Editing a nanobody against a DUF370 protein

The target is a DUF370 domain-containing protein from a Chloroflexota bacterium.

Target sequence: MVVAQSHNGASELVHVGFGHFLAVDKILALANMSKGTAPIQRLVRDAKKRGNIVDMTTGRKTKTAVITQSGHIVLLAITPEAVAGRVSGRTARESLAEGE

Starting nanobody, numbered sequentially rather than by an antibody scheme: QVQLVESGGGLVQPGGSLRLSCVASGFTSDDYMMNWFRQAPGKEREFVAGVLRALDITYYADSVKGRFTVSRDDAKNTVYLQMNSLKPEDTGVYYCKRFDYSTGSALWGQGTQVTVSS

Folding the sequences together gives this model.
Amino acid sequence: MVVAQSHNGASELVHVGFGHFLAVDKILALANMSKGTAPIQRLVRDAKKRGNIVDMTTGRKTKTAVITQSGHIVLLAITPEAVAGRVSGRTARESLAEGE
Amino acid sequence: QVQLVESGGGLVQPGGSLRLSCVASGFTSDDYMMNWFRQAPGKEREFVAGVLRALDITYYADSVKGRFTVSRDDAKNTVYLQMNSLKPEDTGVYYCKRFDYSTGSALWGQGTQVTVSS
């Protein structure tokens, strides 16, 4: 199952709104900030205090916190469902043949 | 003094299993991310699997999903990587890396060798 890696691990980018892009292979998890619990709110606060936030909201309401491999948290103004749909759309063209 | 120590590597046949341990000492916060990486000779270090303790979620690289499992024993400050159905391409040095959100600091372990060969 190496079909998704046609270019030796080259990273794909996904548009995450307002002209910002993320590398798909660096995304570990998407957290809903509109329904965020105390743990995710604490993590975002601590990450911000330590300079480990990348703010891609362009001043709009934060809807998604993206957990990355480095521990940085990326804040987005689009929903987790929108991000997941865009990530799936990029890879789903090649995995639609598998029925996912 | 803060420390991460990996153990559990070894030589195993294809289809076999190994369990890696990463023991953390000297840390005072439970708000951490602990990730396993591996590096084959001549290749870049690549993400394998990990856990974000604060949200109690685990995540996996596509190449290991369904075969590897991350778990924790908080009383022992240990994170495990259970590796089943091992393949020759799983061969490499496995490192644990801990990122502490309360300090913003990261630390790497020394690595443990895993060799999968007939």
């Amino acid at each position: 199952m190496v079909v998704a890696q046609s270019h030796n691990g080259a990273s794909e980018l996904v548009h995450v709104g307002f002209g910002h892009f993320l590398a798909v292979d660096k995304i570990l998890a998407l957290a809903n900030m509109s329904k965020g619990t105390a743990p995710i709110q604490r993590l975002v606060r601590d990450a911000k205090k330590r300079g480990n936030i990348v703010d891609m909201t362009t001043g709009r309401k934060t809807k998604t916190a993206v957990i990355t491999q480095s521990g940085h948290i990326v804040l987005l103004a689009i929903t987790p469902e929108a991000v997941a749909g865009r990530v799936s759309g990029r890879t789903a063209r090649e995995s639609l043949a598998e029925g996912e | 003094q803060v420390q991460l120590v990996e153990s559990g590597g070894g030589l195993v046949q294809p289809g076999g299993s190994l369990r890696l341990s990463c023991v953390a000492s000297g840390f005072t916060s439970d708000d951490y991310m602990m990730n396993w990486f591996r590096q084959a000779p001549g290749k870049e270090r690549e993400f394998v699997a990990g856990v974000l303790r604060a949200l109690d979620i685990t995540y996996y690289a596509d190449s290991v999903k369904g075969r590897f499992t991350v778990s924790r024993d908080d009383a022992k400050n240990t994170v495990y990587l259970q590796m089943n159905s091992l393949k020759p391409e799983d061969t490499g040095v496995y490192y644990c890396k801990r990122f502490d959100y309360s300090t913003g600091s990261a630390l790497w372990g020394q690595g443990t060798q895993v060799t999968v060969s007939s």

Every structure and every change in binding described here is a computed prediction, not a measurement.

Quick check on F99S: gain, loss, or wash? A predicted loss. In the binder's CDR3 loop, Phe99 rests against target Gly71, and with serine the candidate cannot be placed reliably. A glycine leaves backbone exposed for a ring to cover, and serine is probably too small for that job.

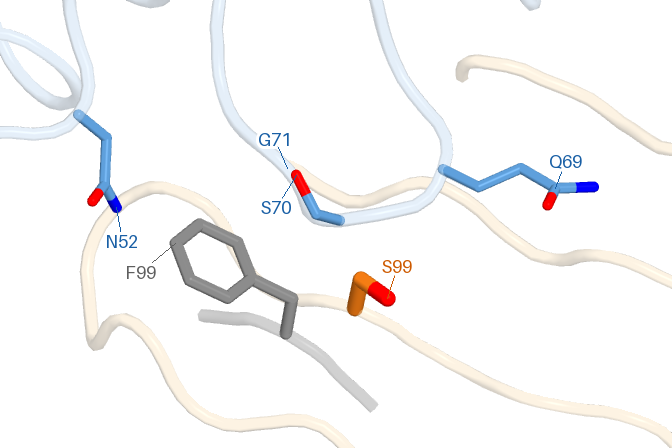
F99S near target Gln69, Ser70 and Gly71, with the old side chain gray, the new one orange and target residues blue. In every panel, a dashed line is a polar contact in that particular model; the text goes by what most predictions agree on, which may be fewer bonds.

How does binding shift, if at all, with F99R+S102D? It is predicted to shift downward. Charged side chains replace both the ring on target Gly71 and binder Ser102, whose backbone hydrogen-bonds to target Arg50. Aspartate could in principle pair with that arginine, but no dependable structure emerges to show it, and the two effects cannot be separated.

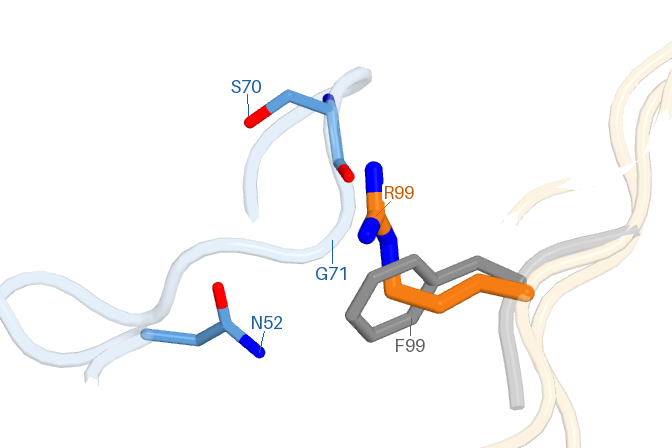
F99R, laid onto the earlier design's pose, beside target Asn52, Ser70 and Gly71.

Is L52R an improvement over the working design? No, it is a large predicted step backward. Binder Leu52, in CDR2, sits against target Leu43 and Ile67, where a helix meets a strand. The candidate's placement is uncertain, but burying a long, charged side chain on this hydrophobic patch is probably costly.

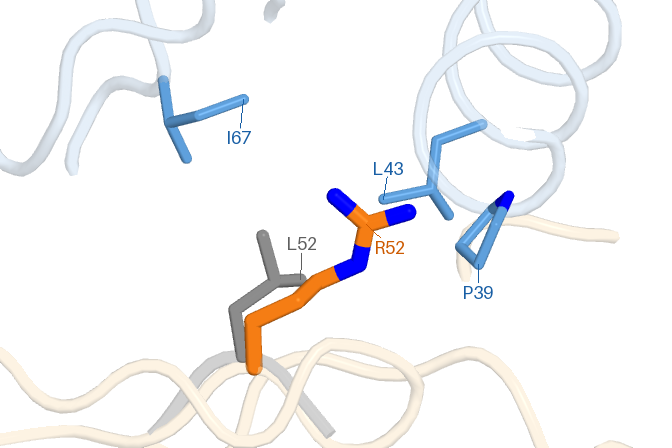
L52R, laid onto the earlier design's pose, with target Pro39, Leu43 and Ile67.

Does binding get worse or better with L55F+I57Q? Much worse, by prediction. Binder Leu55 nestles against Pro39, Ile40 and Leu43 on the target helix, while binder Ile57 only grazes target Ala29. A rigid ring may fit the helix poorly, though with two edits and no trustworthy structure the cause stays open.

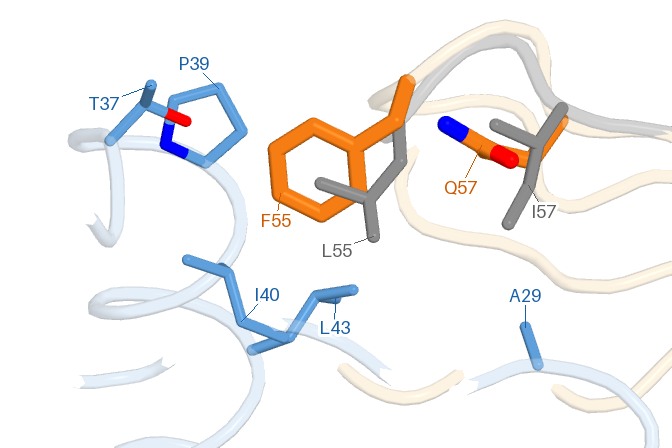
L55F+I57Q, laid onto the earlier design's pose, near target Ala29, Pro39, Ile40 and Leu43.

Is L55W+F99L a gain, a loss, or a wash? A large computed loss. The binder gains bulk against the target helix and gives up its ring over target Gly71, and it finds no convincing placement. Crowding at one site, lost coverage at the other, or both could be responsible.

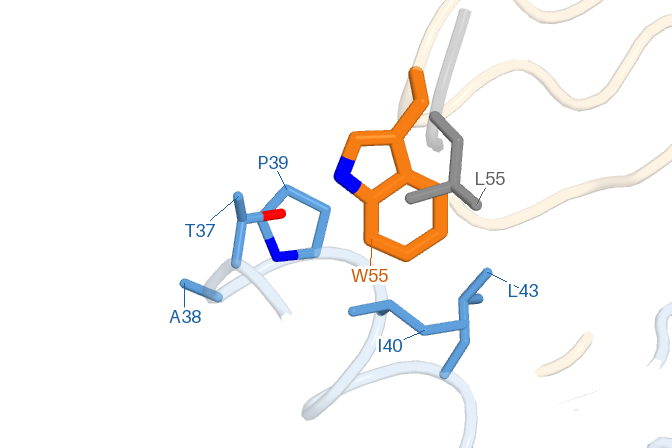
L55W, laid onto the earlier design's pose, beside target Pro39, Ile40 and Leu43.

Which way does binding move with L52I? Downward, in the prediction. Isoleucine is as hydrophobic as the leucine that touches target Leu43 and Ile67, but it branches closer to the backbone. This candidate's position is too uncertain for contacts to explain the loss, and the starting sequence remains the working design.

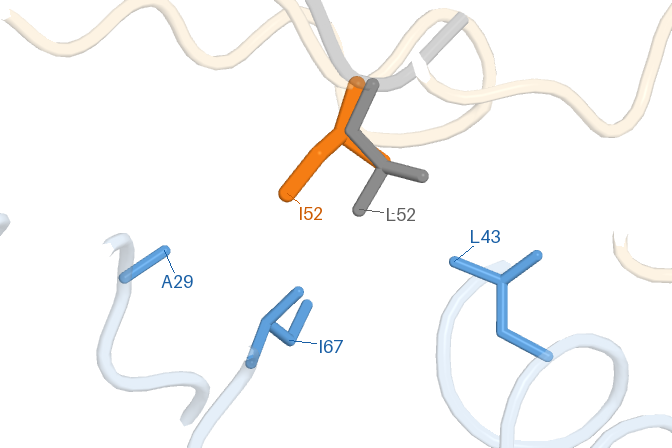
L52I with target Ala29, Leu43 and Ile67.

Does D31E+I57T improve on the working design? No, predicted binding falls a long way. Binder Asp31, in CDR1, touches target Leu43 and forms a salt bridge with target Arg42, close to the like-charged target Asp46. Glutamate keeps the charge but extends its reach, while threonine puts a polar group near target Ala29. No reliable structure shows which matters.

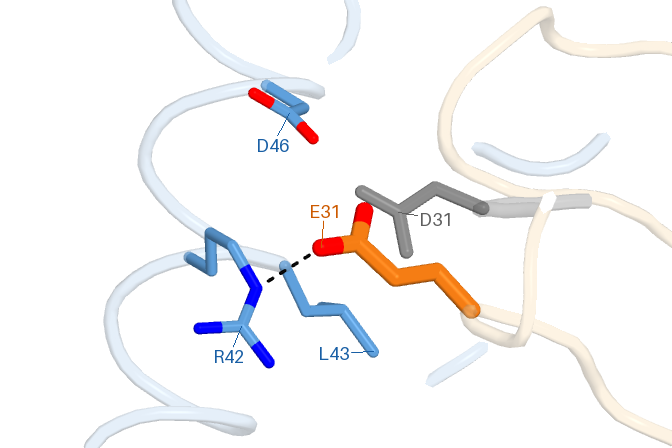
D31E among target Arg42, Leu43 and Asp46.

Is binding worse or better with Y101W? Better, according to the prediction. Binder Tyr101 lies against target Leu43, Ala47, Gly71 and Ile73 and hydrogen-bonds to the Gly71 backbone. Tryptophan keeps all of this and also reaches target Ile67, although binder Met33 loses touch with target Gly71. The larger ring probably fills the hydrophobic space between helix and strands more fully. Y101W joins the working design.

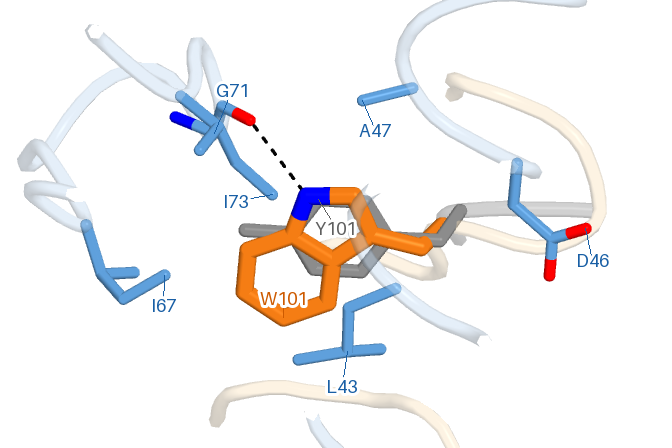
Y101W with target Leu43, Ala47, Ile67, Gly71 and Ile73.

What about Y59G+S102P: gain, loss, or wash? A predicted gain. Glycine gives up binder Tyr59's contact with target Leu28, while proline keeps the backbone hydrogen bond to target Arg50. Binder Leu55 also regains contact with target Leu43. Proline may steady CDR3, but the contacts do not clearly explain the gain, and neither edit is tested alone. Both are carried forward.

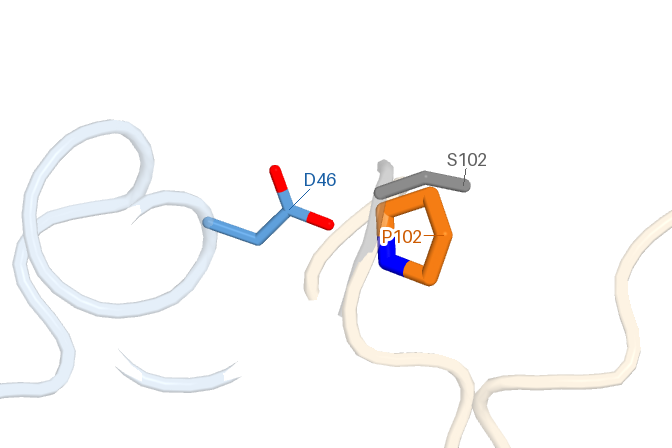
S102P near target Asp46.

How does binding shift, if at all, with G104D? Sharply downward, as modelled. Binder Gly104 only brushes target Arg50 and Asn52. Aspartate presses against the first and hydrogen-bonds to the second, but binder Trp101 loses contact with target Ile73. The new contacts may come at the expense of a loop shape that glycine allows.

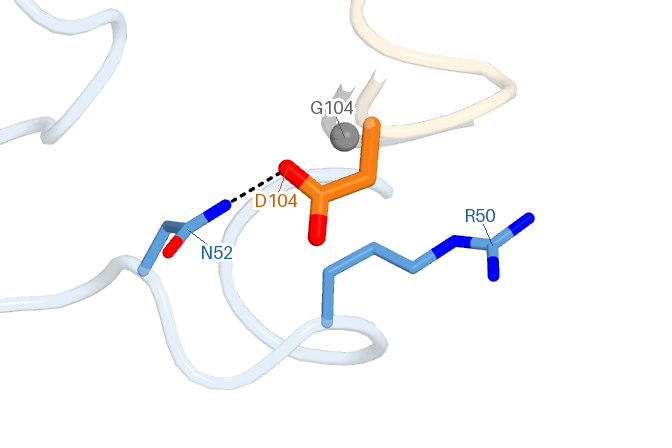
G104D beside target Arg50 and Asn52.

Is T103I+G104Y an improvement over the working design? No, it is predicted to be a big step backward. Binder Thr103 and Gly104 both skim target Arg50, and with larger residues there the complex has no well-defined arrangement. Losing glycine may again be the trouble, although the isoleucine could contribute.

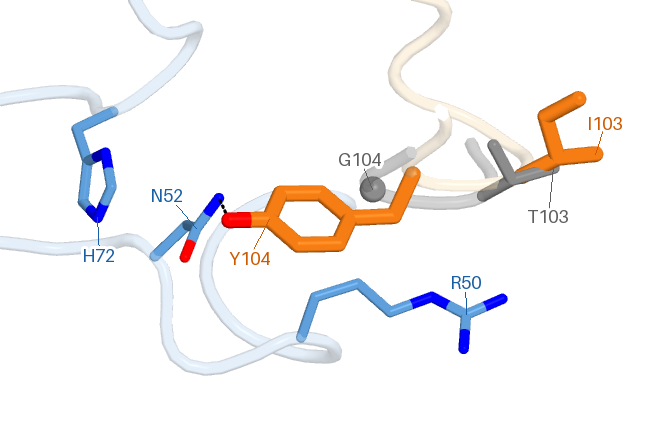
T103I+G104Y near target Arg50, Asn52 and His72.

Does binding get worse or better with D31Y+W101Y? Neither, most likely, as the prediction is about level. Binder Tyr31 gives up the salt bridge but escapes the like charge of target Asp46, and lies along target Pro39, Arg42 and Leu43. Binder Tyr101 no longer reaches target Ile67, while binder Met33, Asn35 and Leu52 recover contacts seen at the start. Since tryptophan was favored earlier, Tyr31 may be offsetting its removal. Neither edit is kept.

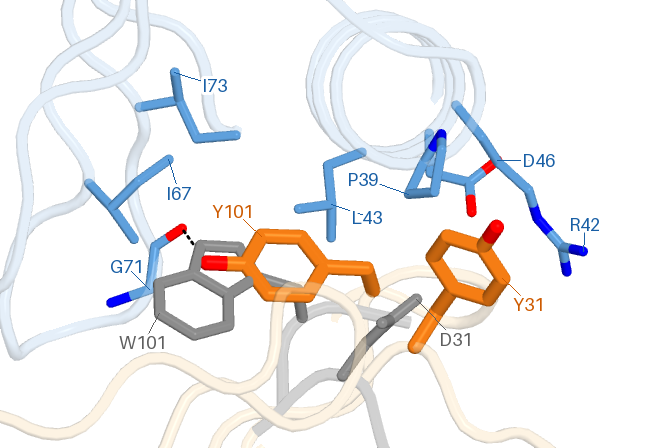
D31Y+W101Y with target Pro39, Arg42, Leu43, Ile67 and Gly71.

Quick check on L55Y: gain, loss, or wash? A heavy predicted loss. Tyrosine still meets target Pro39 and Leu43 but misses Ile40, and binder Asp31 stops resting against target Arg42. The long, flat ring seems to match this stretch of helix less well than leucine's forked tip.

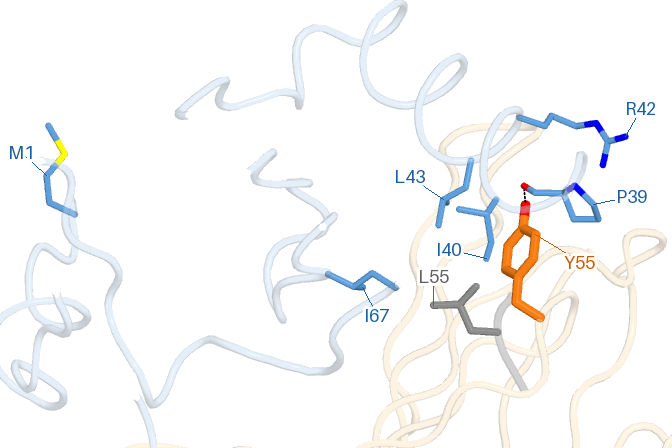
L55Y beside target Pro39, Ile40, Arg42 and Leu43.

Which way does binding move with L55I+F99Y? It is computed to move downward. Binder Ile55 keeps target Ile40 but loses Pro39 and Leu43. Binder Tyr99 stays on target Gly71 and adds a hydrogen bond to target Asn52, while binder Trp101 parts from target Ile73. Lost hydrophobic contact plausibly outweighs the new bond, though neither edit is isolated.

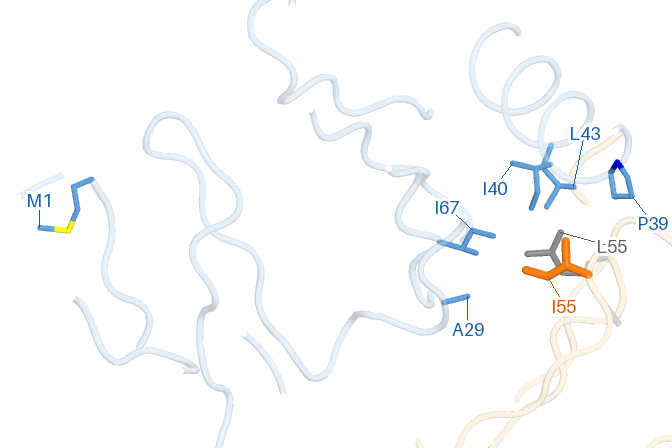
L55I with target Pro39, Ile40, Leu43 and Ile67.

Does M33N improve on the working design? No, it is expected to bind far less well. Binder Met33 stretches across target Leu28, Gln69 and Ser70, and with asparagine the candidate cannot be positioned with confidence. A shorter, polar side chain probably cannot cover the same surface.

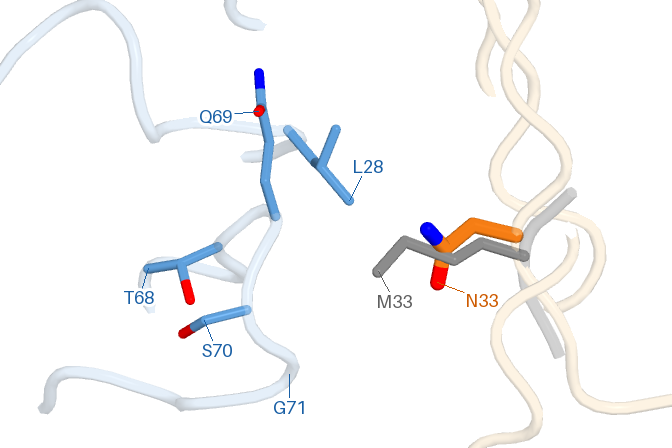
M33N near target Leu28, Gln69, Ser70 and Gly71.

Is binding worse or better with G104T? Much worse, by prediction. Threonine turns glycine's glancing approach to target Arg50 into a steady contact, so the contacts do not explain the loss. As with aspartate and tyrosine, the loop may miss glycine's small size or backbone freedom.

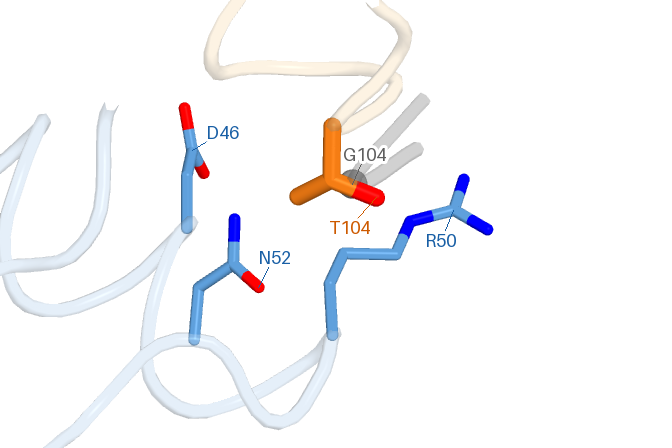
G104T beside target Asp46, Arg50 and Asn52.

Is L55G a gain, a loss, or a wash? A large modelled loss. Without a side chain, this binder position lets go of target Pro39, Ile40 and Leu43. The binder shifts, bringing its Leu52 onto target Leu43 and its Ala54 onto target Pro39, but these contacts apparently cannot replace the missing leucine.

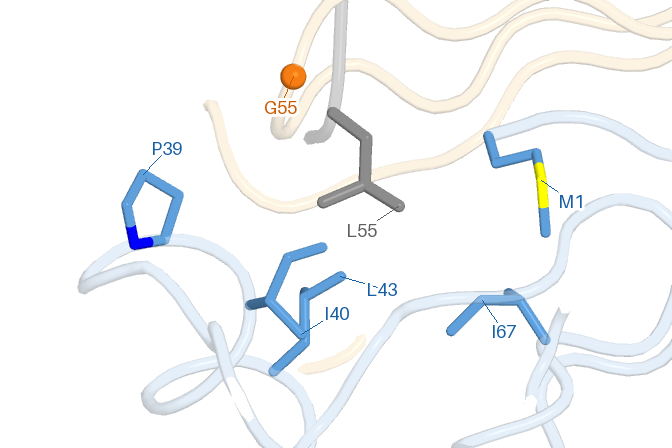
L55G with target Pro39, Ile40, Leu43 and Ile67.

How does binding shift, if at all, with T58K? It is predicted to stay about the same. Neither threonine nor lysine at this binder position makes lasting contact with the target, which probably explains why the added charge matters little. The edit is not kept.

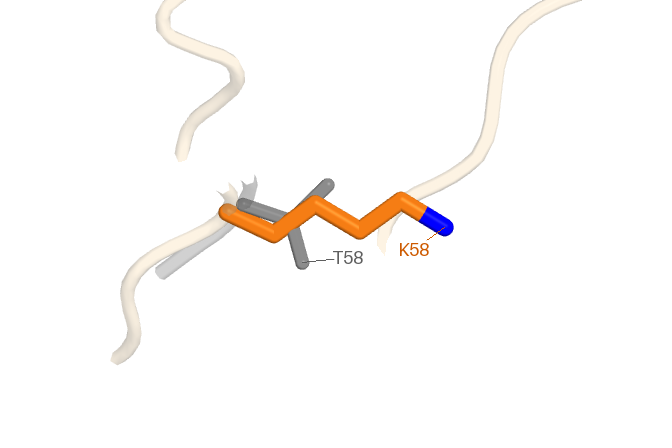
T58K, with no target residue close enough to be drawn.

Is L52I an improvement over the current working design? Yes, a predicted improvement. Isoleucine keeps leucine's contact with target Ile67, and binder Leu55 now reaches that residue too, suggesting a snugger hydrophobic cluster. The same edit lost ground before Y101W and Y59G+S102P were present, so its value appears to depend on its surroundings. This time it is kept.

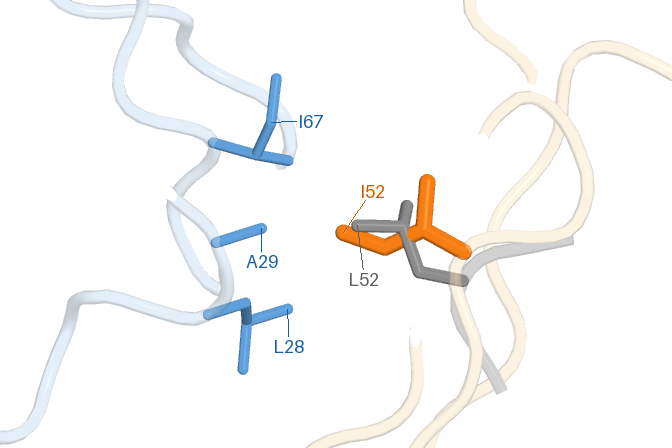
L52I near target Leu28, Ala29 and Ile67.

Which design comes out best overall? The one carrying L52I+Y59G+Y101W+S102P. It is predicted to bind far better than the start, with moderate confidence in its modelled interface.

Final sequence: QVQLVESGGGLVQPGGSLRLSCVASGFTSDDYMMNWFRQAPGKEREFVAGVIRALDITGYADSVKGRFTVSRDDAKNTVYLQMNSLKPEDTGVYYCKRFDWPTGSALWGQGTQVTVSS

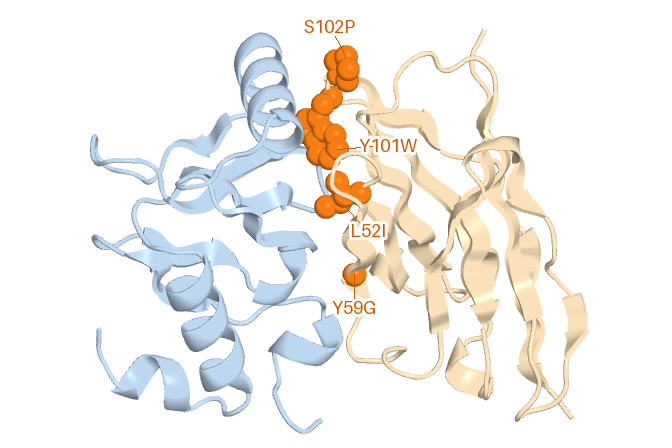
The whole final complex, with the target pale blue, the binder pale orange and the side chains that differ from the start as orange spheres.

What does this target want from a binder? The predictions favor closely fitted hydrophobic side chains on the patch formed by the target's helix (Pro39, Ile40, Leu43) and strands (Ile67, Gly71, Ile73). On the binder, that means tryptophan at 101, spanning the patch and hydrogen-bonding to the target's Gly71 backbone, and leucine at 55 against the helix. Position 52 suits a branched hydrophobic residue, with isoleucine preferred once the other retained edits are present.

Around that core, the favored design keeps binder Phe99 over target Gly71, and binder Met33 and Phe47 on target Leu28 and Gln69. Binder Pro102 holds a backbone hydrogen bond to target Arg50, though its benefit is seen only together with binder Gly59. Binder Asp31 pairs with target Arg42, but tyrosine may also serve there.

The predictions argue against arginine at binder position 52, rings or glycine at 55, short polar residues at 33 or 99, and replacing Gly104. Above all, they favor preserving the hydrophobic fit: candidates that gain a hydrogen bond to target Asn52 while losing contact in the core are predicted to bind less well.